How does a binder grip a surface where nonpolar side chains lie among charged groups and exposed backbone? Covering the nonpolar parts releases water, but any polar group buried along the way needs a new partner. Here the target is a bacterial GNAT family protein and the binder is a nanobody. Every structure and binding outcome below is a computed prediction, with nothing measured.

Target: MLTLTPSTPQDLPHILAAEAADDTAPFILPWPREQHLAAMADPDCAHWAIRQADTGAWLGFVMLFGLNSPHRAIELRRIVCAQKGAGLGRAALQAVMAQAFGPLNAHRLWLDVKTNNARAYHLYRAVGFIEEGVLRDCLREGDGFASLRVMSLLERDPAAQPFRLSC

Starting nanobody: QVQLQESGGGLVQPGGSLRLSCIASGRTSDDYVYGWFRQVPGKERTFVSGITGDGDYTYYVNSVKGRFTISRDRAKNTVYLQMNSLKPEDTAVYYCAAKGPFGRYAYWGQGTQVTVSS

The predicted pose of the binder on its target:
Amino acid sequence: MLTLTPSTPQDLPHILAAEAADDTAPFILPWPREQHLAAMADPDCAHWAIRQADTGAWLGFVMLFGLNSPHRAIELRRIVCAQKGAGLGRAALQAVMAQAFGPLNAHRLWLDVKTNNARAYHLYRAVGFIEEGVLRDCLREGDGFASLRVMSLLERDPAAQPFRLSC
Amino acid sequence: QVQLQESGGGLVQPGGSLRLSCIASGRTSDDYVYGWFRQVPGKERTFVSGITGDGDYTYYVNSVKGRFTISRDRAKNTVYLQMNSLKPEDTAVYYCAAKGPFGRYAYWGQGTQVTVSS
Repeated sequence: MLTLTPSTPQDLPHILAAEAADDTAPFILPWPREQHLAAMADPDCAHWAIRQADTGAWLGFVMLFGLNSPHRAIELRRIVCAQKGAGLGRAALQAVMAQAFGPLNAHRLWLDVKTNNARAYHLYRAVGFIEEGVLRDCLREGDGFASLRVMSLLERDPAAQPFRLSC
Repeated sequence: QVQLQESGGGLVQPGGSLRLSCIASGRTSDDYVYGWFRQVPGKERTFVSGITGDGDYTYYVNSVKGRFTISRDRAKNTVYLQMNSLKPEDTAVYYCAAKGPFGRYAYWGQGTQVTVSS
């Protein structure tokens, strides 16, 4: 069982370590400490710790952007789990979907994922995200380029329906 | 929950200075991220500056960088906004706010008027 609670500066050692981990670093560009702190203060951003509900143990973090979008389109900018292979990613993603389509009142929850990140792609498909297309060579990486898949979930989609609360 | 009360607004000439205060009370006031917002009549509130509860990190929108300084006195549970080199466009009602559990600024004070005019 997971909860999402606001990240605090005390979470930074965990956040930075999780971004640097061998199973995360190939797929995301680590943010410096100050960028995470800026996101914690940004009114358009939710920066959450993923915690085990029973113990409060830190299990990872999530960032959403676009909380105040006039289009009700929220970006899942980053979701990083500290443990691999434990079903944690699915549970965390479902907790994010519950917040997005519930209290945050999203119409659209969207993300991008590197085309070489098959594990994340399959997870997003499994929870109901639909691929919209590929942004070709949109990122410079070292001497080359990477592409991103854009995926989304709408509030009307079957996978989002359980999280739409109406009193 | 945190309760917020602003003070320190007033009338000032262009180029002048004011210091706003926001007293925070309630449980775990150090756990919140605090911010200042401002609102011109007929327009949406806009973010001005933020500070982490421990006071170690501050954030400013570009239009106020170098002129405004946010700070926090943990002993007094008070967040400050020092406003220097004030311009007529800084005229607004200023609100102190704190982030709630859903990632939005959810706790608000009642506001204090700042007027910059000749």

Residues are numbered sequentially along each chain, without an antibody numbering scheme. Each trial edits the nanobody and is compared with the baseline, the best design so far. The starting design has no reliable modelled placement on the target.

Tyr57 in CDR2 and Phe102 in CDR3 thus have no assignable contacts. How would you characterise the effect of Tyr57→Leu + Phe102→Val? Predicted binding is impaired. Trading two rings for smaller aliphatic groups leaves the nanobody unplaced, so no contact explains the decline.

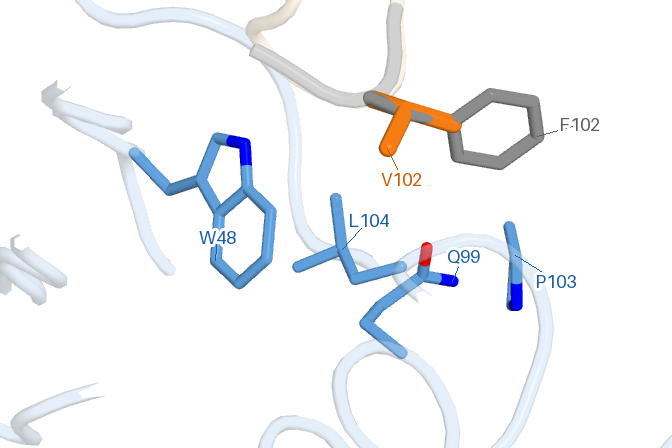
Phe102→Val near target Trp48, Gln99, Pro103 and Leu104, with the old side chain gray, the new one orange and target residues blue. The close-ups each come from a single predicted structure, whose polar contacts are dashed; the description keeps to bonds found in a majority of the models.

Arg104 and Tyr105 in CDR3 also lack defined partners. Would you expect Arg104→Phe + Tyr105→Val to loosen the hold? Yes, the predicted hold loosens. Two hydrogen-bonding side chains are gone, but with no dependable complex the cause stays open.

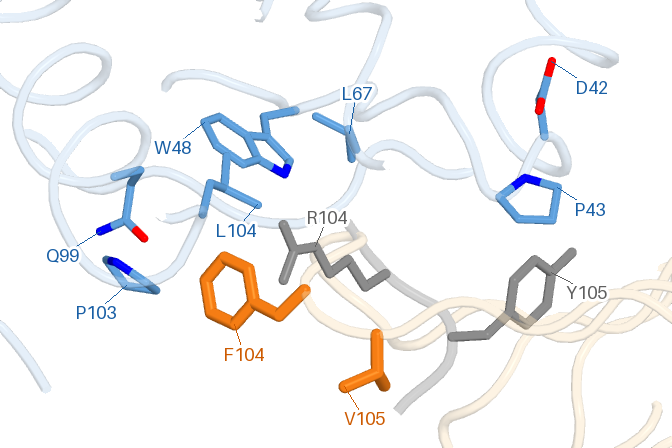
Arg104→Phe + Tyr105→Val near target Asp42, Pro43, Leu67 and Leu104.

Does Tyr59→Arg, at another unplaced CDR2 position, damage binding? It does; modelled binding suffers. The added positive charge brings no settled placement, and the baseline stands.

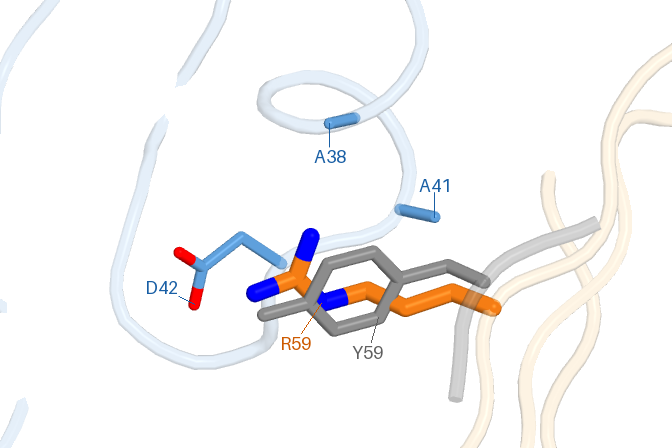
Tyr59→Arg beside target Ala38, Ala41 and Asp42.

Thr52 in CDR2 has no established contact either. Does Thr52→Phe increase binding, decrease it or leave it unchanged? Predicted binding increases greatly. The nanobody now has a credible placement, with Phe52 against target Pro9, Leu37 and Met40. The ring probably anchors it by covering a nonpolar helical patch too broad for threonine. This design becomes the baseline.

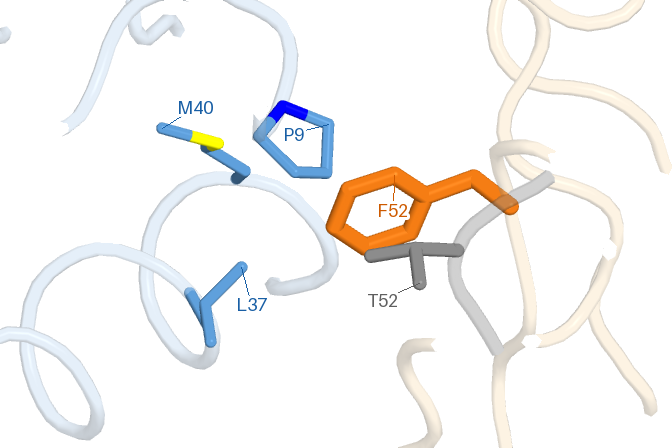
Thr52→Phe with target Pro9, Leu37 and Met40.

Tyr57 rests on target Pro9 and Leu37. What does Tyr57→Lys do? It severely impairs predicted binding. The defined placement disappears, plausibly because a flexible, charged chain covers these nonpolar residues less well than a flat ring.

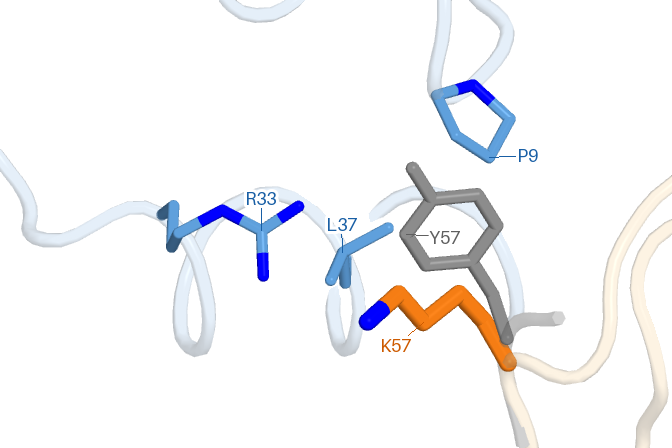
Tyr57→Lys near target Pro9, Arg33 and Leu37.

Phe52 covers target Pro9, Leu37 and Met40, while Tyr105 lies on target Pro43 and hydrogen-bonds to the backbone of Ala41. Would Phe52→Met + Tyr105→His loosen the hold? Yes, it loosens in the model. Met52 reaches only target Thr8, and His105 finds no lasting partner. The nanobody shifts, bringing its framework residues Phe37 and Phe47 onto target Asp42 and Ala38, while Tyr57 leaves Leu37. Either edit could be responsible.

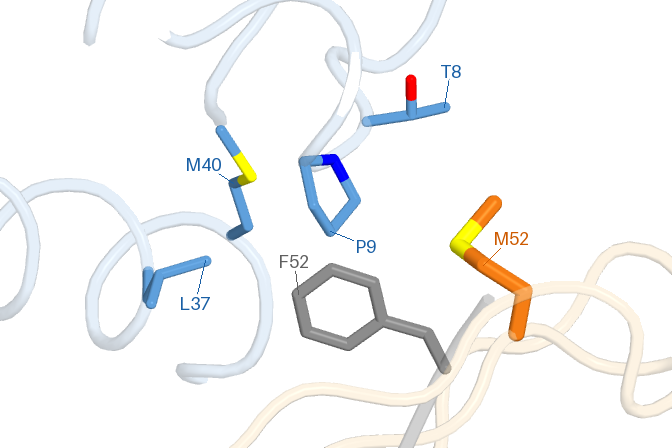
Phe52→Met with target Thr8, Pro9, Leu37 and Met40.

Gly103 in CDR3 grazes target Pro43, Cys45, Ala46, Trp48 and Leu67, and Tyr105 holds target Ala41 and Pro43. Does Gly103→Arg + Tyr105→Asn damage binding? It does; predicted binding suffers badly. No reliable complex remains. Arginine may crowd the space around the glycine, or asparagine may fall short of the tyrosine's partners.

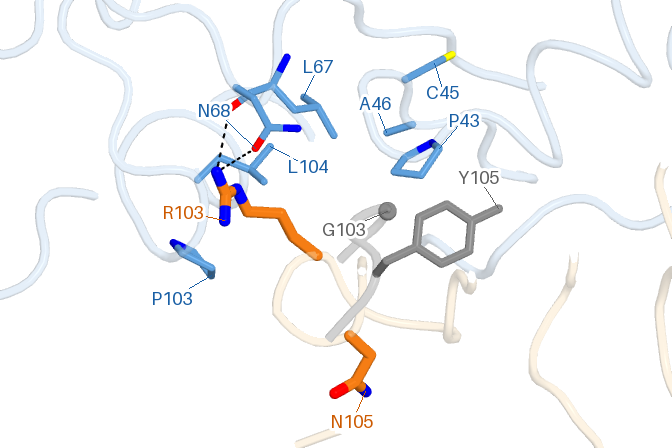
Gly103→Arg + Tyr105→Asn near target Pro43, Cys45, Ala46 and Leu67.

Tyr57 meets target Pro9 and Leu37, and Phe102 meets target Gln99 and Pro103. How would you classify the effect of Tyr57→Arg + Phe102→Tyr? Computed binding is sharply decreased, and the placement is lost. This echoes the earlier positive charge at 57, though the new hydroxyl at 102 may contribute.

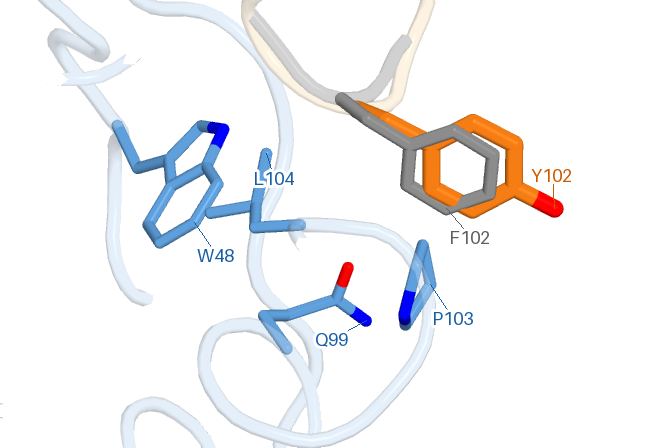
Phe102→Tyr near target Trp48, Gln99, Pro103 and Leu104.

How would you characterise Tyr105→Ile alone, at the residue that engages target Pro43 and the Ala41 backbone? Predicted binding is heavily impaired. The nanobody again fails to settle. Isoleucine is nonpolar but has neither ring nor hydroxyl, which suggests that this position needs tyrosine's combination of reach, flat surface and hydrogen bonding.

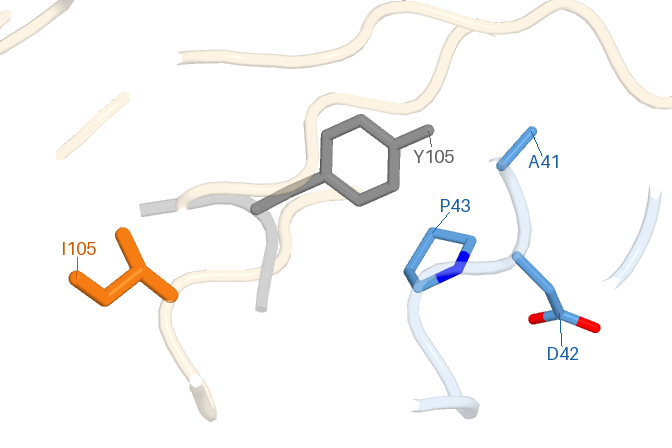
Tyr105→Ile beside target Ala41, Asp42 and Pro43.

Tyr59 touches target Ala38, while Ala106 in CDR3 has no persistent contact. Would you expect Tyr59→Phe + Ala106→Asp to loosen the hold? No, the predicted hold tightens. Phe59 spreads across target Leu37, Ala38 and Ala41, and the nanobody's Lys99 also comes against Ala41. Losing the hydroxyl may let the ring sit closer to this nonpolar helix face. Asp106 makes no regular contact, but an indirect contribution cannot be excluded. Both edits enter the baseline.

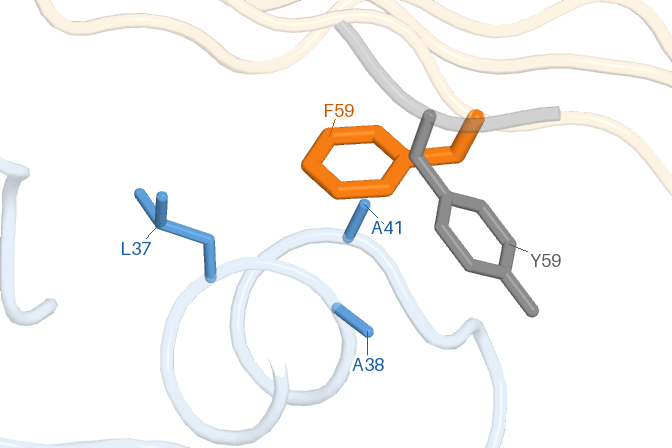
Tyr59→Phe with target Leu37, Ala38 and Ala41.

Phe102 lies against target Gln99 and Pro103. Does Phe102→Leu damage binding? It doesn't; predicted binding improves markedly. Leu102 keeps the Pro103 contact, and its backbone hydrogen-bonds to Trp48 in a target strand. The nanobody's Arg104 gives up hydrogen bonds to the backbone of target Leu67 and Leu104. Leucine may let the loop settle closer than a ring allows, although the earlier valine, tried in a paired edit on an unplaced design, cautions against assuming smaller is better. The baseline takes Leu102.

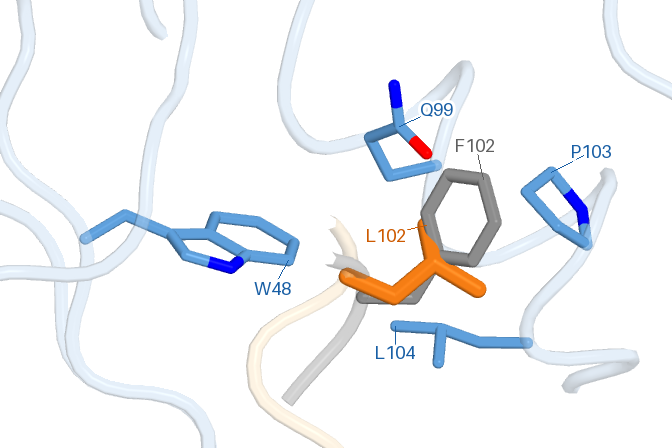
Phe102→Leu with target Trp48, Gln99, Pro103 and Leu104.

Gly100 in CDR3 only brushes target Pro6. Is binding increased, decreased or unchanged by Gly100→Ile? It is greatly decreased in the prediction. Ile100 gains no stable partner. The nanobody's Pro101 moves onto target Pro6, while Leu102 picks up target Leu4 and Thr5 and loses its bond to Trp48. Binder Asp31 and Lys99 also lose packing. A branched residue probably disfavors the loop shape that glycine permits.

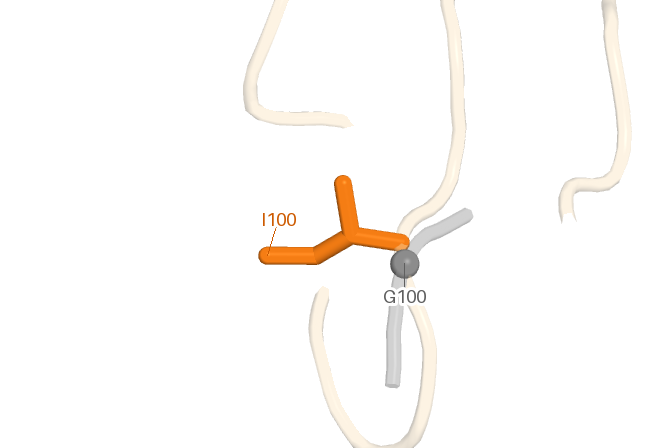
The Gly100→Ile site, with no target residue near enough to be drawn.

Asp31 in CDR1 touches target Thr8. Arg104 lies along target Leu67 and Leu104 and hydrogen-bonds to the Pro103 backbone. What follows from Asp31→Gly + Arg104→Gly? Modelled binding is strongly impaired. The glycines merely skim Thr8 and Leu67 respectively, and Leu102's new contact with target Leu104 does not compensate. Lost packing and the lost bond are likely causes, but the two edits cannot be separated.

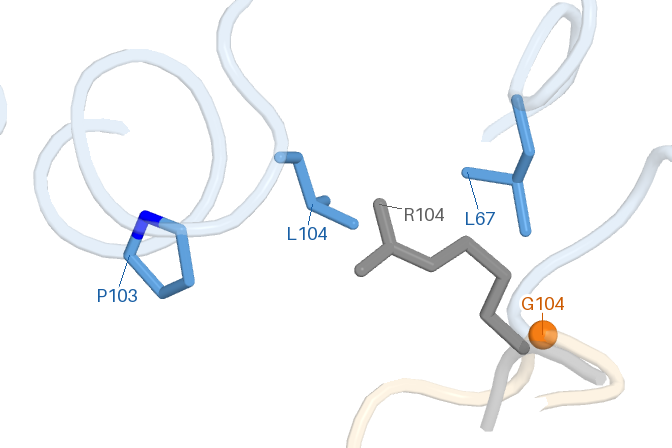
Arg104→Gly near target Leu67, Pro103 and Leu104.

Would Arg104→Tyr alone, at the residue spanning target Leu67, Pro103 and Leu104, loosen the hold? Yes, the predicted hold loosens considerably. Tyr104 retains only target Leu104, while binder Lys99 and Leu102 lose their packing on Ala41 and Pro103. Arginine seems to offer a pairing that tyrosine, glycine and phenylalanine do not: a flexible stem to lie along leucines and a tip that donates hydrogen bonds to backbone.

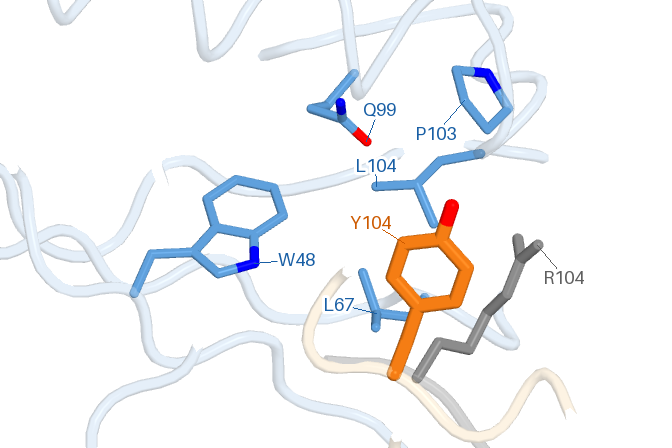
Arg104→Tyr with target Leu67, Pro103 and Leu104.

Pro101 in CDR3 makes glancing contact with target Pro6. Does Pro101→Phe damage binding? It does; predicted binding falls steeply. Yet Phe101 packs against Pro6, and binder Arg104 regains a bond to the backbone of target Leu104. The contacts do not explain the loss; perhaps proline's rigidity helps shape the loop.

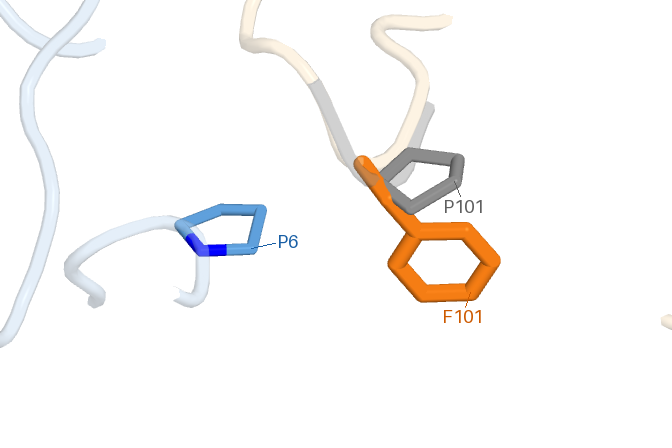
Pro101→Phe beside target Pro6.

The best design overall carries Thr52→Phe + Tyr59→Phe + Phe102→Leu + Ala106→Asp. It is predicted to bind far better than the start, through a confidently modelled interface.

Final nanobody: QVQLQESGGGLVQPGGSLRLSCIASGRTSDDYVYGWFRQVPGKERTFVSGIFGDGDYTFYVNSVKGRFTISRDRAKNTVYLQMNSLKPEDTAVYYCAAKGPLGRYDYWGQGTQVTVSS

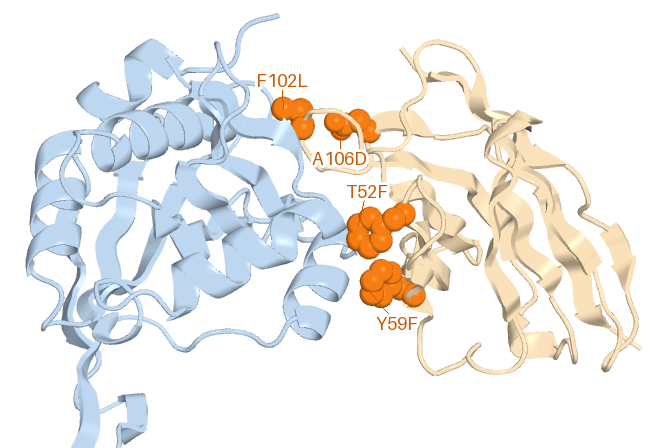
The whole final complex, with the target pale blue, the nanobody pale orange and side chains that differ from the start as orange spheres.

What, then, does this target want? The predictions favor CDR2 rings over its helical patch of Pro9, Leu37, Ala38, Met40 and Ala41: phenylalanine at 52, tyrosine at 57 and, less certainly, phenylalanine at 59. At the edge, binder Tyr57 and Asp54 hydrogen-bond to target Arg33 and Gln10, while framework Phe37 and Phe47 cover target Pro43.

In CDR3, they favor leucine at 102, against target Pro103 and backbone-bonded to Trp48, together with long side chains that both pack and hydrogen-bond to the target's backbone. Arg104 reaches target Pro103 and Tyr105 reaches Ala41, while Lys99, never edited, bonds to Met40, Asp42 and Cys45. The predictions argue against positive charge at 57 or 59, replacing Arg104 or Tyr105, and adding bulk at Gly100, Pro101 or, on weaker evidence, Gly103.